Researcher: The target is a Cu-Zn superoxide dismutase, with this sequence: MYIQHGPYRQTYASETAQAHFLSSPLAPDLKGVVQFYQMPYGVEVFVQVEGLPAFRKGKNGKQIGPHGFHIHEKGVCEIGDGKDPFSSAGEHWNPDHQPHGNHAGDFPVLFSNQGRARMIFFTDRFNVRDIIGKSVIIHEGPDDYQSQPSGDAGKRLACAVIERS

The starting design is a 69-residue minibinder: MIRIYLDPDPAGYSPRIYLLQVGYLLKMARAAVRRGNREEARELVEDAARGARFARELLEREIRRARRR

Co-folded model of the target and the binder:
Amino acid sequence: MYIQHGPYRQTYASETAQAHFLSSPLAPDLKGVVQFYQMPYGVEVFVQVEGLPAFRKGKNGKQIGPHGFHIHEKGVCEIGDGKDPFSSAGEHWNPDHQPHGNHAGDFPVLFSNQGRARMIFFTDRFNVRDIIGKSVIIHEGPDDYQSQPSGDAGKRLACAVIERS
Amino acid sequence: MIRIYLDPDPAGYSPRIYLLQVGYLLKMARAAVRRGNREEARELVEDAARGARFARELLEREIRRARRR
């Protein structure tokens, strides 16, 4: 069964939030949005991103893509000096003190298709009101859903503060 | 529980991308089994099966096109 998305989804959700990405120097053309729709049994999440790097091995041998994708505890998206962009967002959001792979904010990885990613998923791990004021981060490398604390996903490509919408 | 609704938009995805997604869904499912989240693992396997069916459909189209040449 396929889920329709777009403005009709917003009409039926009891509460909504969105997060617009700020890019880092690692992916300067990256832009996109995450939308969260409160449903009776959980949250439907719609992701649309462009400007992702190509799926490849990087200069230092680290895998670029598919991209780790997580909620972080602080809604602070600062590039700083550019060496560790968006470290201001803090750790993965982990309200239930679970290992990585089971954090409330551990999302499916994003797959770059010629720089674009579009994904729709459902999660019952939180309600929209629980995540307002936190951030969503796209990472450079893949999430293994096992390594602690962050799935070994690498540097941060983009950060988006989650705001009520 | 996480359940992924694979996008059926054929203009955006190749068989390769669906196959990569299937692989990661199964990786997530194995992690869910290790954590004891069997219902989530079942849903992730179900999502992977849908992804595999989409990949098969796209490959069938490519095979048919190649036979007409």

Where does it sit?

Modeller: Its first strand pairs with the target strand carrying I120 and F122, while its first helix lies across target loops that include P108, F111 and Y145. All structures and outcomes here come from prediction, with no experiment behind them. Each mutant is compared with the parent, the best design so far.

Researcher: What does M1Y/I2Q/M28W do to affinity?

Modeller: It lowers predicted affinity. In the parent, M1 hydrogen-bonds through its backbone to target D124, I2 rests against target P108 and R125, and M28 meets target P108 and Y145. The mutant cannot be placed reliably. Polar glutamine or bulky tryptophan may fit poorly beside P108, but the changes cannot be separated.

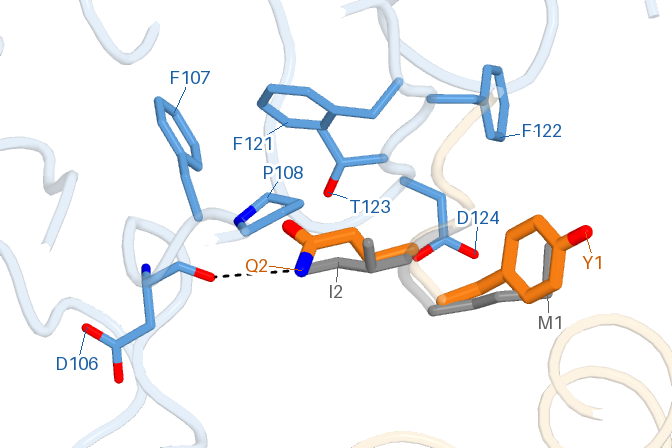
I2Q and M1Y near target P108, F121 and D124, with old side chains gray, new ones orange and target residues blue. These views use one predicted model apiece and draw its polar contacts as dashes; the text follows the consensus of the predictions, so the two can differ.

Researcher: Would I17L bind better or worse than the parent?

Modeller: About the same, by prediction. On the first helix, I17 touches target N113, and leucine keeps that contact while reaching F111 too. The similar hydrocarbon side chains seem interchangeable, and the parent stays.

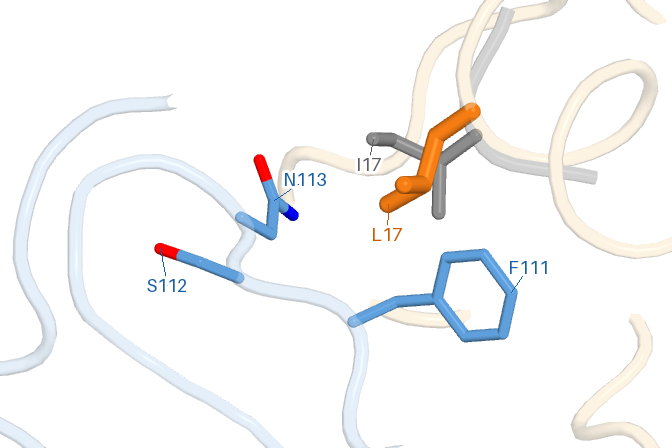
I17L beside target F111, S112 and N113.

Researcher: Does D7Q/Q21I/M28Q improve complementarity?

Modeller: No, modelled binding worsens. The parent's loop residue D7 forms a salt bridge with target R118, while Q21 and M28 cover target F111, P108 and Y145. No dependable pose emerges for the mutant. Neutral glutamine cannot replace the charge pairing, though any of these changes could be responsible.

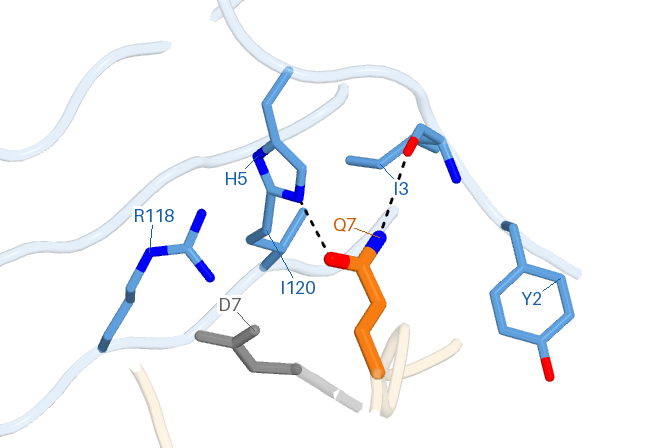
D7Q near target H5, R118 and I120.

Researcher: How does Q21F/R34T/E40N affect affinity?

Modeller: Predicted affinity holds steady. F21 keeps glutamine's contact with target F111 and adds M119. T34 gives up arginine's hydrogen bond to target Q146, and N40, on the second helix, loses the salt bridge to target R125. Gains and losses may cancel, or those polar contacts may count for little.

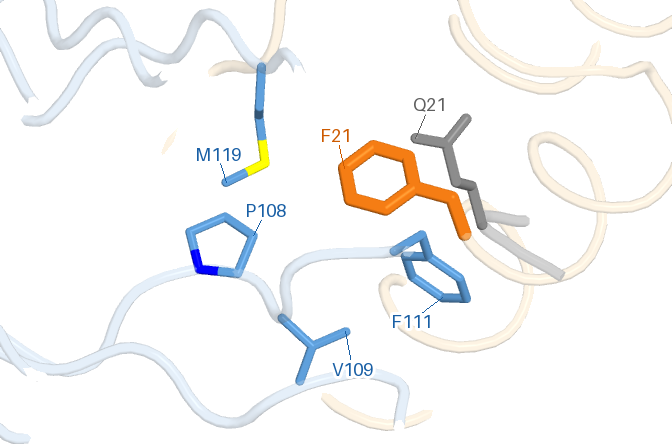
Q21F near target V109, F111 and M119.

Researcher: Is R34K better or worse than the parent?

Modeller: Neither, in the prediction. R34, late in the first helix, lies against target Q146 and hydrogen-bonds to it. Lysine keeps the charge but only grazes Q146, suggesting that the bond is dispensable.

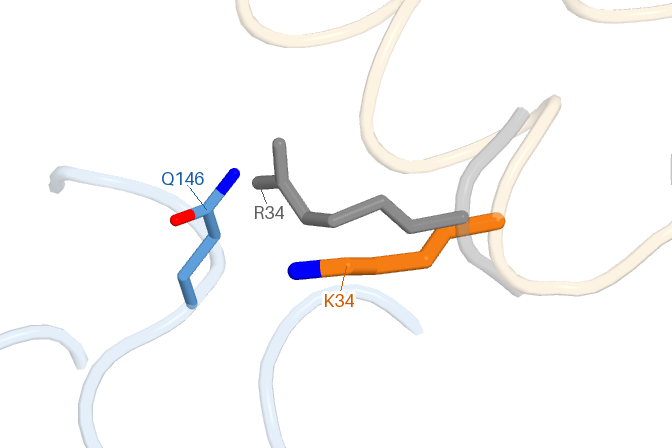
R34K beside target Q146.

Researcher: Does R34N improve the fit?

Modeller: No, computed binding is unchanged. Short, neutral asparagine hardly reaches target Q146, so neither the hydrogen bond nor the positive charge appears necessary here.

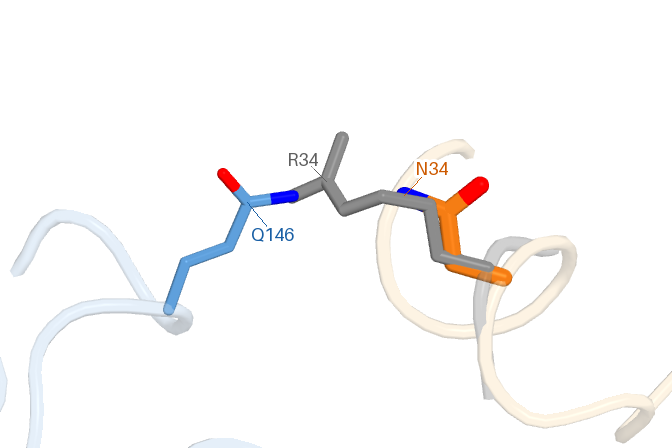
R34N beside target Q146.

Researcher: What happens to affinity with M28E/R35S/L59F?

Modeller: It is predicted to fall. M28 had covered target P108 and Y145, R35 had hydrogen-bonded to the backbone of target G101, and L59, on the second helix, had no lasting target contact. The mutant has no trustworthy pose. Putting a carboxylate where methionine met nonpolar rings is a plausible cause, but these changes are confounded.

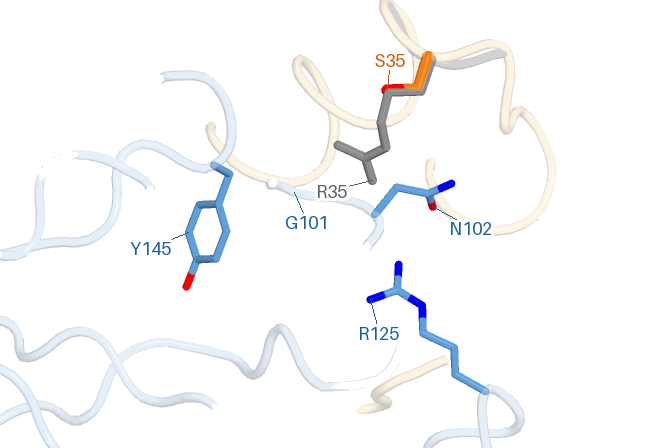
R35S, with the mutant laid onto the parent's pose, near target G101, N102 and R125.

Researcher: Would Q21M/R34N/E40N bind better or worse?

Modeller: It is expected to bind about as well. M21 leans on target F111 as glutamine did, while the hydrogen bond to target Q146 and the salt bridge to target R125 go. Again these polar links look optional, and the starting design remains the parent.

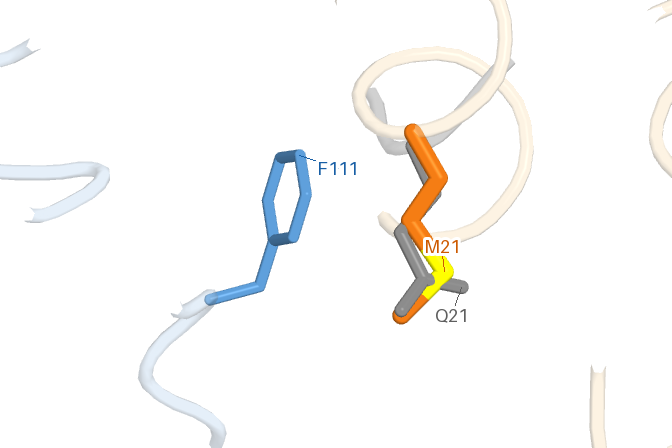
Q21M beside target F111.

Researcher: Does P10F improve complementarity?

Modeller: Yes, predicted binding improves. P10, in the loop after the binder's strand, made no persistent target contact. Phenylalanine settles against target F46, R118, M119 and I120, probably burying a largely nonpolar patch that proline left unused. Binder I4 and Y5 lose some strand packing, yet this mutant becomes the parent.

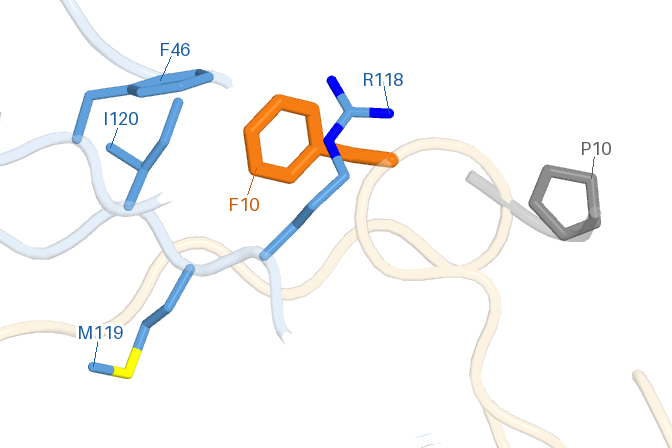
P10F, with the old binder laid onto the new pose, near target F46, R118, M119 and I120.

Researcher: What does F54Y do to affinity?

Modeller: It raises predicted affinity greatly. Position 54 is on the second helix, and neither ring stays in contact with the target. Binder M1 stops touching target F122, but that hardly explains the gain. The added hydroxyl might influence the binder's own fold, which is only a guess. Y54 is carried forward.

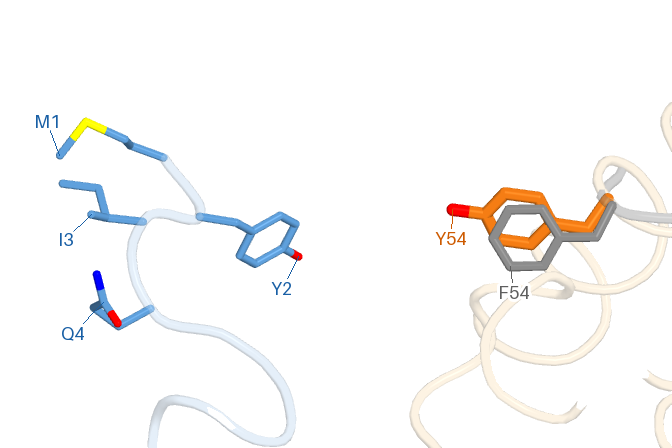
F54Y with the target's M1, Y2, I3 and Q4.

Researcher: How would I4K/Y24F/R35L compare with the parent?

Modeller: It is predicted to bind far worse. In the parent, I4 sits on target P108, Y24 nestles among target P66, V109, F111 and Y145, and R35 meets target G101 and N102. The mutant finds no reliable position. Burying lysine's charge could be costly, as could removing the tyrosine hydroxyl, but no change is isolated.

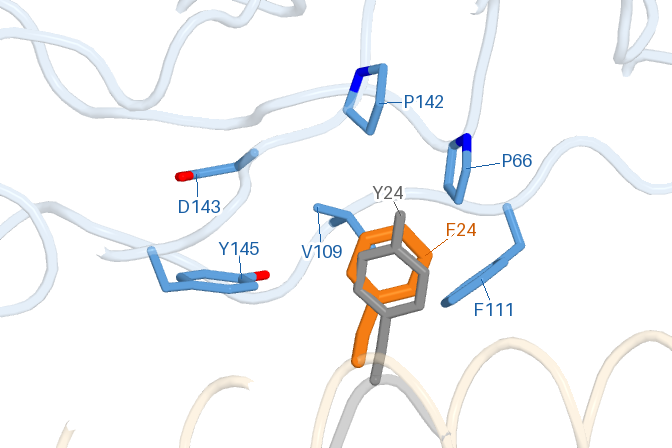
Y24F, with the mutant laid onto the parent's pose, among target P66, V109, F111 and Y145.

Researcher: Does Y13L/I17V/M28R make a better fit?

Modeller: Yes, modelled binding improves. The smaller L13 and V17 keep their predecessors' contact with target F111 and leave N113, while R28 lies on target Y145 as methionine did. Binder L20 gains target P66, and I2 shifts from target R125 to T123. Arginine may suit the acidic target residues near Y145, though credit belongs to the set. All three changes enter the parent.

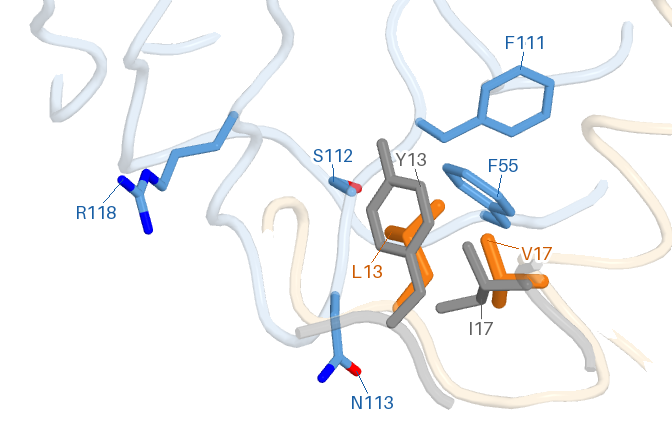
Y13L and I17V near target F55, F111 and N113.

Researcher: What is the effect of R28E on affinity?

Modeller: Predicted affinity drops sharply. R28 lay against target Y145, and with glutamate no credible pose remains. Target D143 and D144 are close by, so charge repulsion is a reasonable inference. That fits neutral methionine being tolerated, though it cannot explain the earlier mutants with tryptophan or glutamine here.

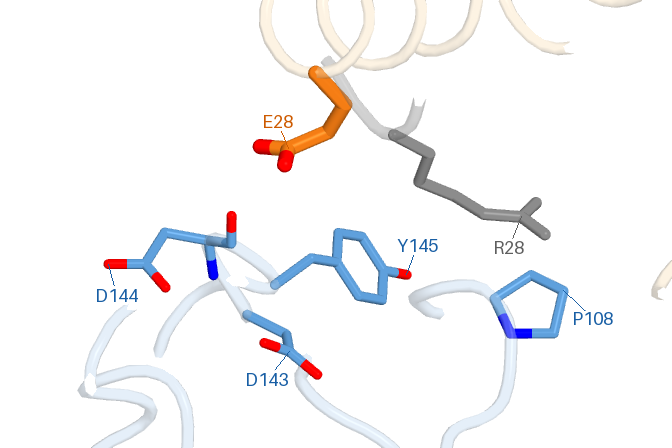
R28E near target P108, D143, D144 and Y145.

Researcher: Would A31M bind better or worse?

Modeller: About the same, as computed. On the first helix, A31 only brushes target Y145. The longer methionine reaches target Q146, while binder K27 loses its contact with target D144. Extra bulk beside this polar residue seems to bring no net benefit.

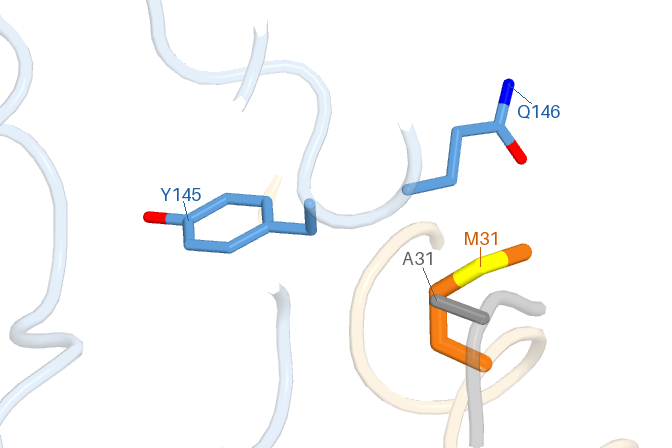
A31M beside target Y145 and Q146.

Researcher: Does R3Q improve complementarity?

Modeller: No, predicted binding becomes much worse. Glutamine keeps the strand's backbone hydrogen bond with target F122. Elsewhere contacts shuffle, with binder I2, L13 and L20 losing target T123, F111 and P66 respectively, while others form. Arginine's side chain appears to matter, but the contacts do not show why.

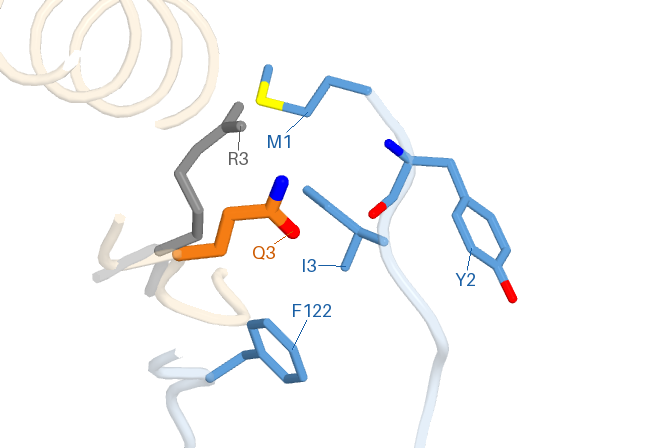
R3Q near the target's M1, Y2, I3 and F122.

Researcher: And what does R3Y do to affinity?

Modeller: It lowers predicted affinity steeply. Where R3 paired with the backbone of target F122, the tyrosine mutant cannot be positioned with any certainty. Neither a polar amide nor an aromatic ring substitutes, so arginine's charge or reach may be what counts.

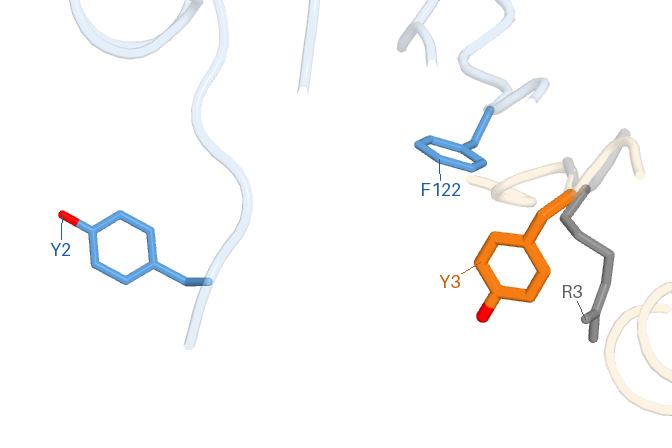
R3Y near target Y2 and F122.

Researcher: Is R35W better or worse than the parent?

Modeller: Neither, according to the prediction. R35, at the end of the first helix, touches target N102. Tryptophan keeps that and adds target P99, while binder N37 gains a hydrogen bond to N102. More contact on this loop does not seem to pay, so the parent stays.

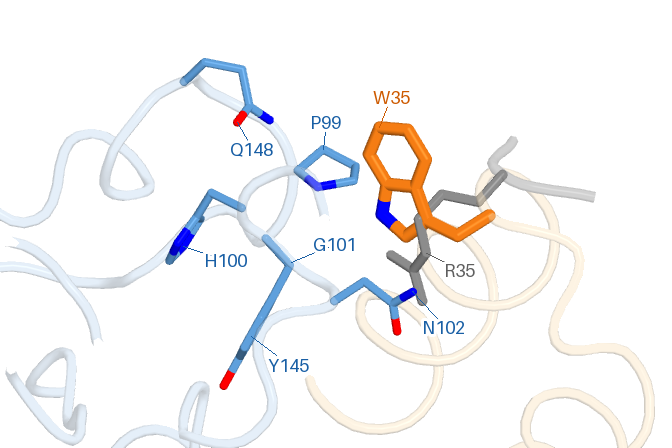
R35W near target P99, G101 and N102.

Researcher: Which design comes out best?

Modeller: The one carrying P10F/Y13L/I17V/M28R/F54Y, which has a confidently modelled interface and is predicted to bind far better than the start: MIRIYLDPDFAGLSPRVYLLQVGYLLKRARAAVRRGNREEARELVEDAARGARYARELLEREIRRARRR

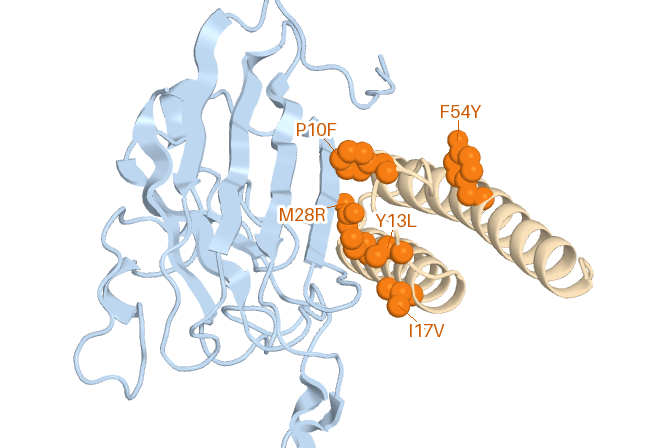
The whole final complex, with the target pale blue, the binder pale orange and side chains that differ from the start as orange spheres.

Researcher: What does this target want from a binder?

Modeller: The predictions favor a binder strand paired with target I120, F122 and D124, with nonpolar I2 and I4 against target P108 and arginine at position 3. They favor an aromatic ring at binder position 10, over target F46, M119 and I120. Binder L13, V17, L20 and Y24 supply hydrophobic cover around target F111, although several of these assignments rest only on contacts or combined changes. Position 28 suits a long side chain against target Y145, with arginine in the best design. Tyrosine is preferred to phenylalanine at 54, for reasons the contacts leave open.

Binder positions 21, 31, 34, 35 and 40 accept some variation without predicted gain. The clearest things to avoid are glutamate at 28 and glutamine or tyrosine at 3, with polar or charged replacements at 2 and 4 also suspect.